Researcher: The target is a bacterial SCP2 domain-containing protein: MSAMSLLFPSAEWARAFREQINASSAYRESAGDWRAGPICFVIRFGEEKTYLRLDLHQGECRAADVVTPQEGEGAPFLISAEYEDWKRLLHGQLDPVRAIWMGKLRVRGDLSLLLRYMRAAQALLACAARVPTRFRDES

The starting minibinder is: SLKELLRRIIRRLRRMKNEEAEGLVPVLEAGLEVLEEREERGEEEEESEEGERPRRLSREAAAIAYQYLKDNQ

A model of the two together, with the target as the first chain:
Amino acid sequence: MSAMSLLFPSAEWARAFREQINASSAYRESAGDWRAGPICFVIRFGEEKTYLRLDLHQGECRAADVVTPQEGEGAPFLISAEYEDWKRLLHGQLDPVRAIWMGKLRVRGDLSLLLRYMRAAQALLACAARVPTRFRDES
Amino acid sequence: SLKELLRRIIRRLRRMKNEEAEGLVPVLEAGLEVLEEREERGEEEEESEEGERPRRLSREAAAIAYQYLKDNQ
């Protein structure tokens, strides 16, 4: 679609995502007191899983990368969904809070804490939506 | 009912007009919307995990918000 688009998910995409997060005042304002550790997103495509981990700390993303399953499974928060649901989230076609209620996003970790930060989660998703993105099913 | 409880909590949160309350309202509204959509499809009383999940999570979210209101009265 775009000549400069980045494949979702990929290490290059993760680094661009980090850049967007660190440039976002909306994210920083809503997540300024986050100290609960890294969040790992799990993207399922058939039998394949990609672990994309963000080292979020006090309104900043200190690192973002595709990690091994062992590294990803060790994070205090794992948020898992099918590839198509992640695509809908990134296109603004699925709200993250509704996705949790519907079971399309599955959370491992302290859900009570995560729900208190849903405004931050929506700002984070807005950051992801600003990454020029190419999806596998788009030529 | 759970939907009535959610509506009452949302009204109280909106009257507070602060950042924490603003953050909780969308969570409760999403729960309410999912419950209402399932009712429209006749799935409100479904006992499967798919039917129980929205009710369970909505009760958890309501408890979080209720405790917040109690702590900030």
């Amino acid at each position: 679609m775009s000549a400069m688009s980045l494949l979702f998910p990929s290490a290059e995409w993760a680094r661009a995502f980090r850049e967007q997060i660190n440039a976002s005042s909306a994210y920083r304002e809503s997540a300024g007191d986050w100290r609960a550790g890294p969040i790992c997103f799990v993207i399922r495509f058939g039998e394949e899983k990609t672990y994309l981990r963000l080292d979020l700390h006090q309104g900043e993303c200190r690192a973002a990368d595709v990690v091994t399953p062992q590294e990803g499974e060790g994070a205090p928060f794992l948020i898992s969904a099918e590839y198509e649901d992640w695509k809908r989230l990134l296109h603004g076609q699925l709200d993250p809070v509704r996705a949790i209620w519907m079971g399309k996003l599955r959370v491992r970790g302290d859900l009570s804490l995560l729900l208190r930060y849903m405004r931050a989660a929506q700002a984070l998703l807005a950051c992801a939506a600003r990454v020029p993105t190419r999806f596998r099913d788009e030529s | 009912s759970l939907k009535e409880l959610l509506r009452r909590i949302i009204r109280r949160l909106r009257r507070m007009k602060n950042e924490e309350a603003e953050g909780l309202v969308p969570v409760l509204e999403a729960g309410l919307e999912v419950l209402e959509e399932r009712e429209e499809r006749g799935e409100e009383e479904e006992e499967s995990e798919e039917g129980e999940r929205p009710r369970r999570l909505s009760r958890e979210a309501a408890a979080i918000a209720y405790q917040y209101l109690k702590d900030n009265q």

Modeller: All structures and outcomes here are computed predictions, and real binding may differ.

Researcher: Will the target be bound less tightly after V34M/P54N in the binder?

Modeller: No, about equally tightly in the prediction, so the starting design remains the baseline. On binder helix 2, M34 keeps valine's contact with target W101 and also reaches M102. On helix 3, N54 hydrogen-bonds to the backbone of target W101, a residue the proline only grazes. Some packing is lost elsewhere, which may offset these gains.

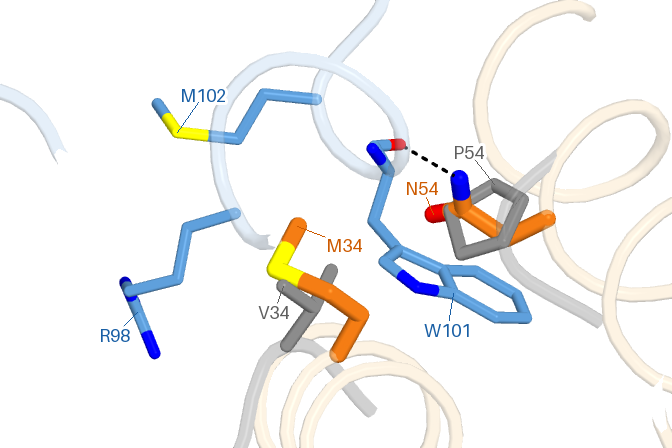
Binder V34M/P54N, with old side chains in gray, new ones in orange, and target R98, W101 and M102 in blue. These views use one predicted model apiece and draw its polar contacts as dashes; the discussion ignores those that don't recur across predictions.

Researcher: Suppose E19I/E37Q/A61I is introduced. What happens to binding?

Modeller: Predicted binding stays roughly put, and the baseline is unchanged. Binder I19, on helix 2, trades a backbone hydrogen bond to target R119 for packing against S30 and R119. Binder I61, on helix 3, reaches target L115 as well as W101. However, binder Q37 loses the salt bridge to target R98, so gains and losses may cancel.

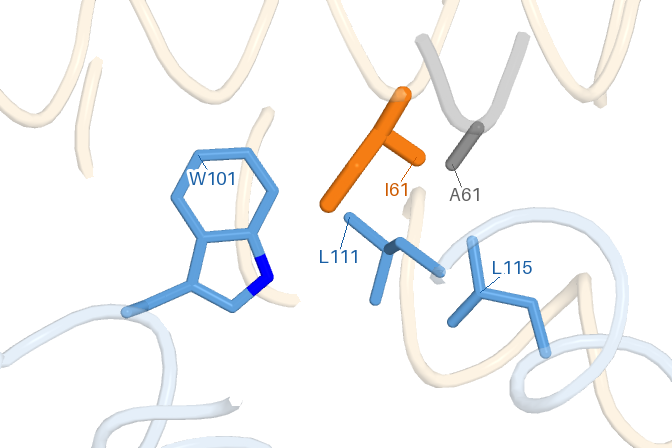
Binder A61I with target W101, L111 and L115.

Researcher: Does G31I/L57Q weaken or strengthen the association?

Modeller: It is predicted to weaken it, and is dropped. In the baseline, binder G31 on helix 2 just brushes target W101, while binder L57 on helix 3 rests against target I100 and W101. The variant cannot be placed reliably, so its contacts are unknown. Crowding by isoleucine or a polar glutamine on a hydrophobic patch could each be responsible.

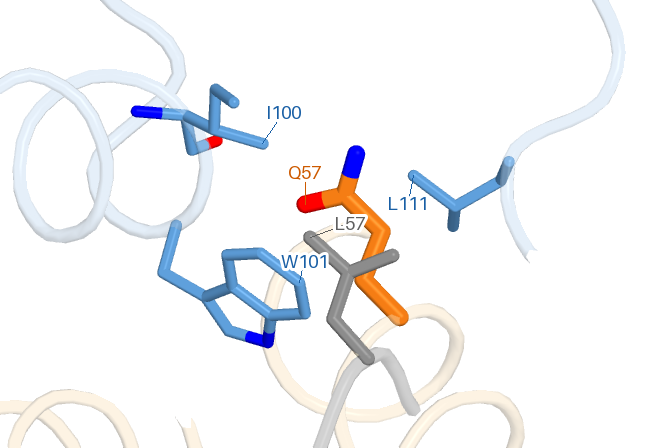
Binder L57Q with target I100, W101 and L111.

Researcher: Is L6I/A30V a stronger binder than the baseline, or a weaker one?

Modeller: A far stronger one in the prediction, and it becomes the baseline. Binder position 6, on helix 1, has no lasting target contact either way. Binder V30, on helix 2, meets target V97 and R98 just as alanine does. Its extra methyl groups plausibly fill that space better, though this step does not separate the substitutions.

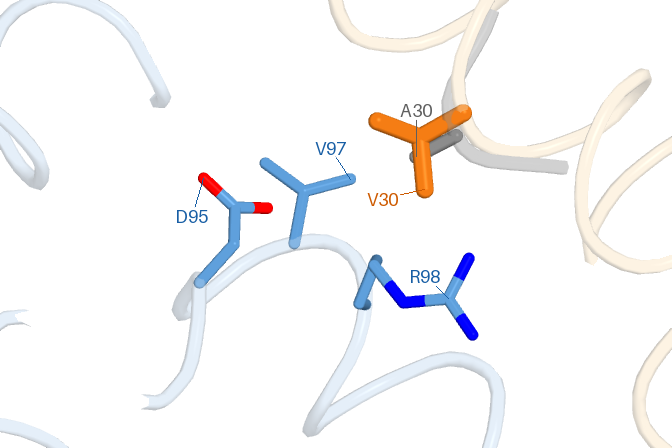
Binder A30V with target D95, V97 and R98.

Researcher: Will L5R/P26Y/P54I loosen the hold on the target?

Modeller: No, the modelled hold is tighter, and all three are carried forward. Binder position 26, on helix 2, goes from no stable contact to lying against target D95, V97, M118, R119 and Q122, with hydrogen bonds to D95 and Q122. Tyrosine's ring and hydroxyl seem suited to this mixed surface. Binder I54 turns a glancing touch on target W101 into packing, while binder position 5 stays off the interface. Replacing two prolines may also steady the helices.

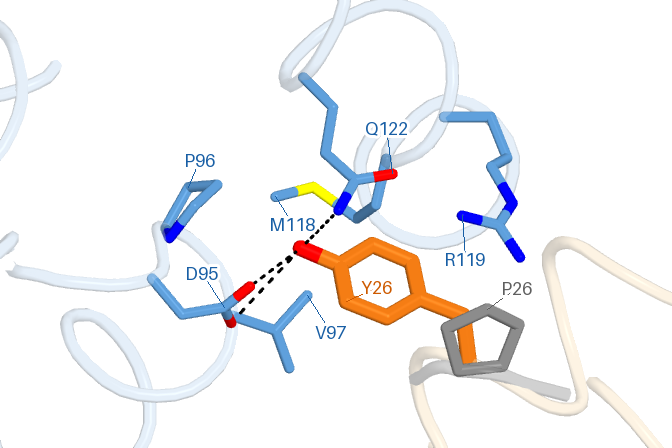
Binder P26Y with target D95, V97, M118, R119 and Q122.

Researcher: What happens to binding with E20F/R53H/E60K?

Modeller: It is expected to stay about level, so the baseline stands. Binder F20, on helix 2, exchanges a salt bridge with target R116 for packing on L115 and R116. On helix 3, H53 hydrogen-bonds to the target backbone at I100 instead of W101 and M102, and binder K60 settles against target L111. Binder Y26 loses some packing, perhaps cancelling any benefit.

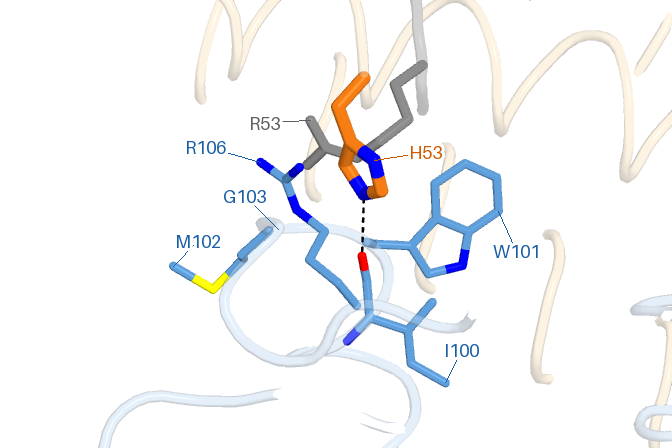
Binder R53H with target I100, W101, M102, G103 and R106.

Researcher: Does G23I/R53H strengthen or weaken the association?

Modeller: Neither appreciably, by prediction, and it is not kept. Binder G23, on helix 2, hardly meets target R119, whereas isoleucine lies against both R116 and R119. Binder H53 shifts its hydrogen bonding as before, and Y26 again loses packing. Removing the binder's positive charge near target R106 brings no net gain in either step.

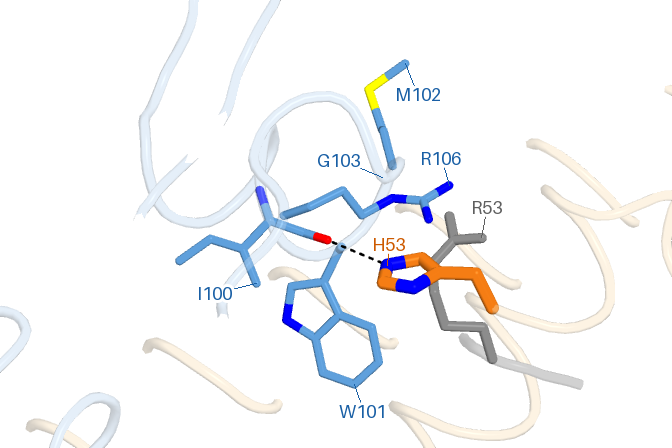
Binder R53H beside target residues I100 to G103 and R106.

Researcher: Which describes Y26R/V30A/R53E, stronger than the baseline or weaker?

Modeller: Far weaker, as computed, so it is discarded. Binder R26 loses the tyrosine's hydrogen bonds and packing, and only skims target R119, whose charge it shares. Binder A30 keeps target V97 but loses R98. Binder E53 gives up the bonds to the target backbone and makes no lasting contact. All three positions lose something, so none can take the blame alone.

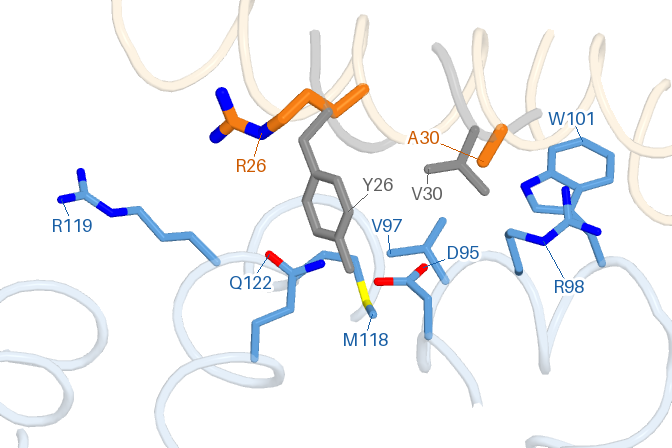
Binder Y26R/V30A with target D95, V97, R98, R119 and Q122.

Researcher: Will the target be held less tightly after V27M/V34F?

Modeller: No, about as tightly in the model, and the baseline stays. Binder M27, on helix 2, keeps target W101 but swaps V97 and M118 for L115. Binder F34 keeps target W101 and M102 but loses R98. These larger hydrophobic side chains appear to redistribute the packing without improving it.

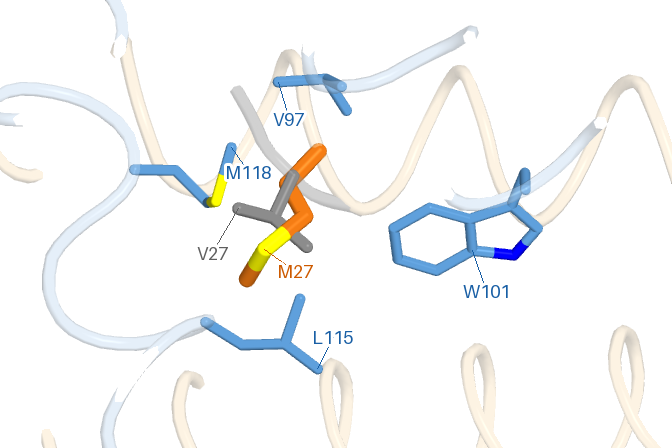
Binder V27M with target V97, W101, L115 and M118.

Researcher: If V30I/S58A goes in, what happens to binding?

Modeller: Computed binding hardly moves, so the pair is not adopted. Binder I30 adds target W101 to its contacts with V97 and R98. On helix 3, A58 replaces serine's hydrogen bond to target W101 with nonpolar contact. That bond therefore looks dispensable, although the two substitutions could be compensating for each other.

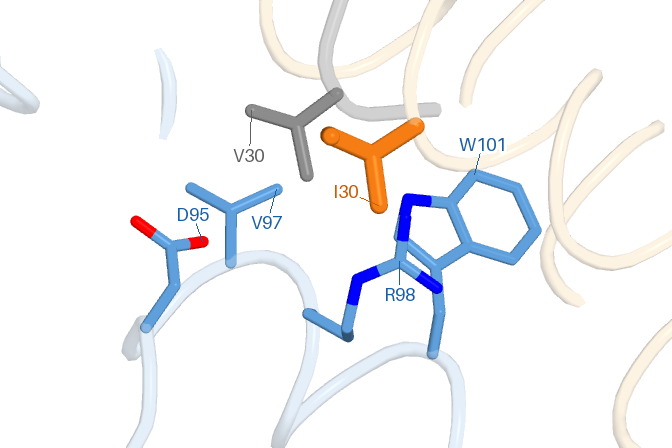
Binder V30I with target D95, V97, R98 and W101.

Researcher: Does G31Y/S58Y/I64S weaken or strengthen the association?

Modeller: It weakens it greatly in the prediction, and is set aside. Both tyrosines press on target W101, replacing glycine's faint touch and serine's hydrogen bond, and two rings may be too bulky there. Binder I64, on helix 3, covers target S112, L115 and R116, while serine retains only S112, adding a bond to its backbone. Crowding and lost hydrophobic cover could both contribute.

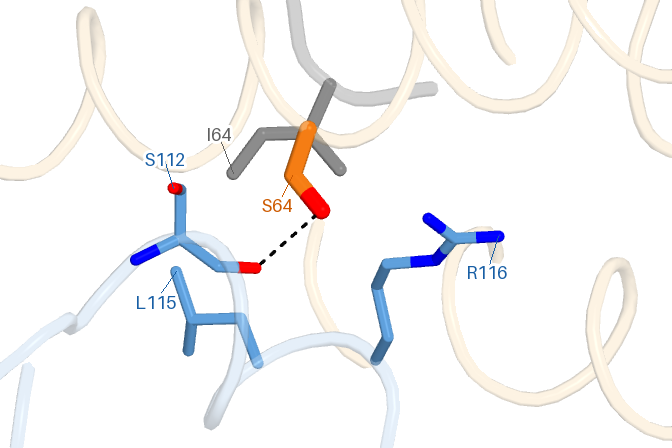
Binder I64S with target S112, L115 and R116.

Researcher: Is E20V/L24F/S58A a stronger or a weaker binder than the baseline?

Modeller: A stronger one, as modelled, and it becomes the baseline. Binder L24, on helix 2, scarcely reaches target R116, but phenylalanine lies against L115 and R116. Binder V20 replaces the salt bridge to target R116 with packing, and binder A58 again rests on target W101. Arginine's long side chain offers a surface for nonpolar groups, which may explain the gain, though no substitution is isolated.

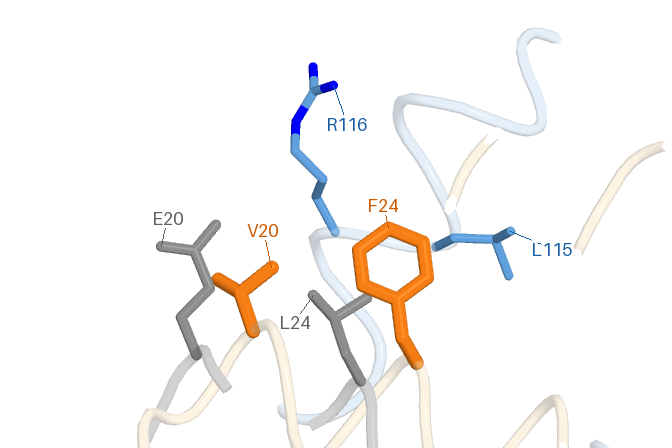
Binder E20V/L24F with target L115 and R116.

Researcher: Will binding be less tight after E19R/E37Q/A58W?

Modeller: Yes, it is predicted to be less tight, so the baseline holds. Binder R19 still touches target R119, but a salt bridge becomes a meeting of like charges. Binder Q37 hydrogen-bonds to target R98 in place of another salt bridge. Binder W58 contacts target W101, as alanine does, while binder I54 loses that contact. Poorer charge pairing and excess bulk are both plausible causes.

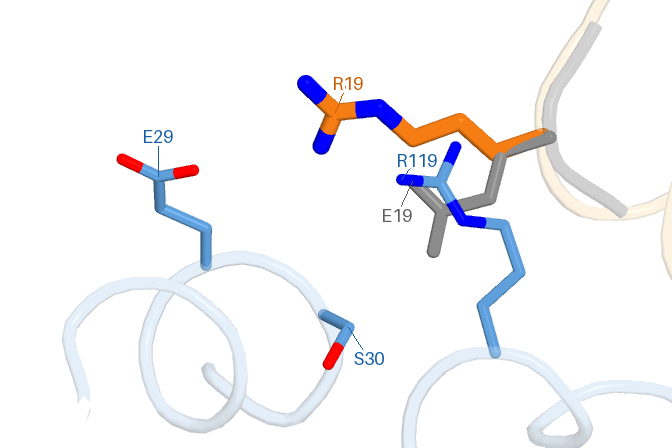
Binder E19R with target E29, S30 and R119.

Researcher: What does introducing G31V/V34L/I54V do to binding?

Modeller: Predicted binding falls sharply, and the variant is dropped. Binder V31 rests on target W101, binder L34 adds target R98, and binder V54 keeps its packing on target W101 and gains a backbone hydrogen bond. Yet binder V27, V30 and A58 all lose interactions with that tryptophan. A side chain at binder position 31 may keep the ring from seating among them.

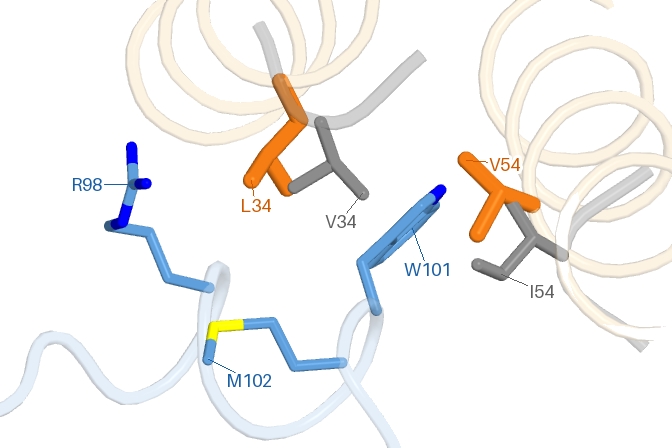
Binder V34L/I54V with target R98, W101 and M102.

Researcher: Does I9V/E50A weaken the association or strengthen it?

Modeller: It is expected to do neither, leaving the baseline in place. Binder position 9, on helix 1, has no persistent target contact with either residue. Binder E50, on helix 3, only brushes target W101, M102 and G103, so alanine apparently has little to lose.

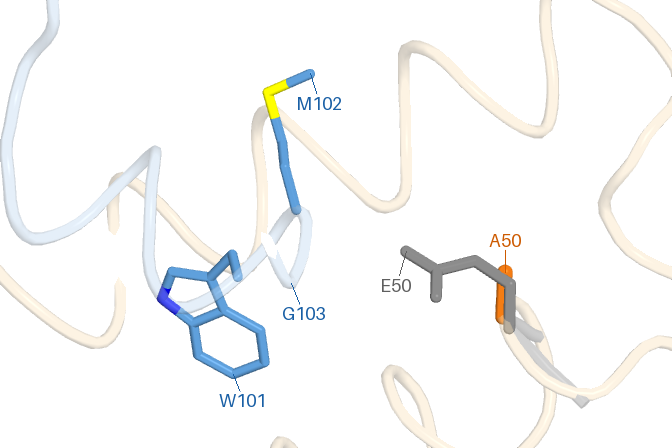
Binder E50A with target W101, M102 and G103.

Researcher: Is G31I/E37V stronger or weaker than the baseline?

Modeller: Much weaker in the prediction, so it is not kept. Binder I31 meets target W101, and binder V27 and V30 again lose their interactions with it. Binder V37 forfeits the salt bridge to target R98, and binder E19 its bridge to target R119. Since E19I/E37Q/A61I also loses the R98 bridge with no net cost, crowding at position 31 seems the likelier cause.

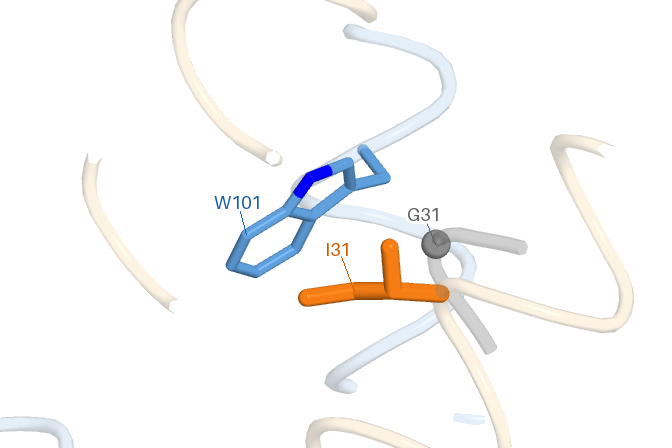
Binder G31I with target W101.

Researcher: Which design comes out best overall?

Modeller: The one carrying L5R/L6I/E20V/L24F/P26Y/A30V/P54I/S58A. It is predicted to bind far better than the start, with a confidently modelled interface. Its sequence is: SLKERIRRIIRRLRRMKNEVAEGFVYVLEVGLEVLEEREERGEEEEESEEGERIRRLAREAAAIAYQYLKDNQ

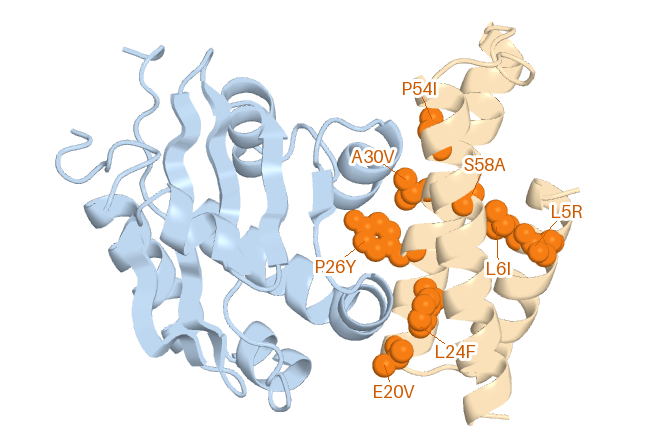
The final complex, with the target in pale blue, the binder in pale orange and side chains that differ from the start as orange spheres.

Researcher: What does this target want from a binder?

Modeller: The predictions favor a closely fitted hydrophobic cradle for target W101, formed by binder V30 and V34 on helix 2 and I54, L57 and A58 on helix 3. They also favor aromatic residues along helix 2: tyrosine at 26 against target D95, V97 and Q122, and phenylalanine at 24 against target L115 and R116. Binder V20, V27 and I64 extend the nonpolar contact. Around it, binder E19 and E37 pair with target R119 and R98, and binder R53 hydrogen-bonds to the target backbone.

Glycine looks best at binder position 31, since every variant replacing it fares worse. The predictions also disfavor variants with a large aromatic at binder position 58, a polar residue at 57 or 64, or arginine at 19 or 26, near target R119. Each of these preferences is inferred from substitutions made in combination.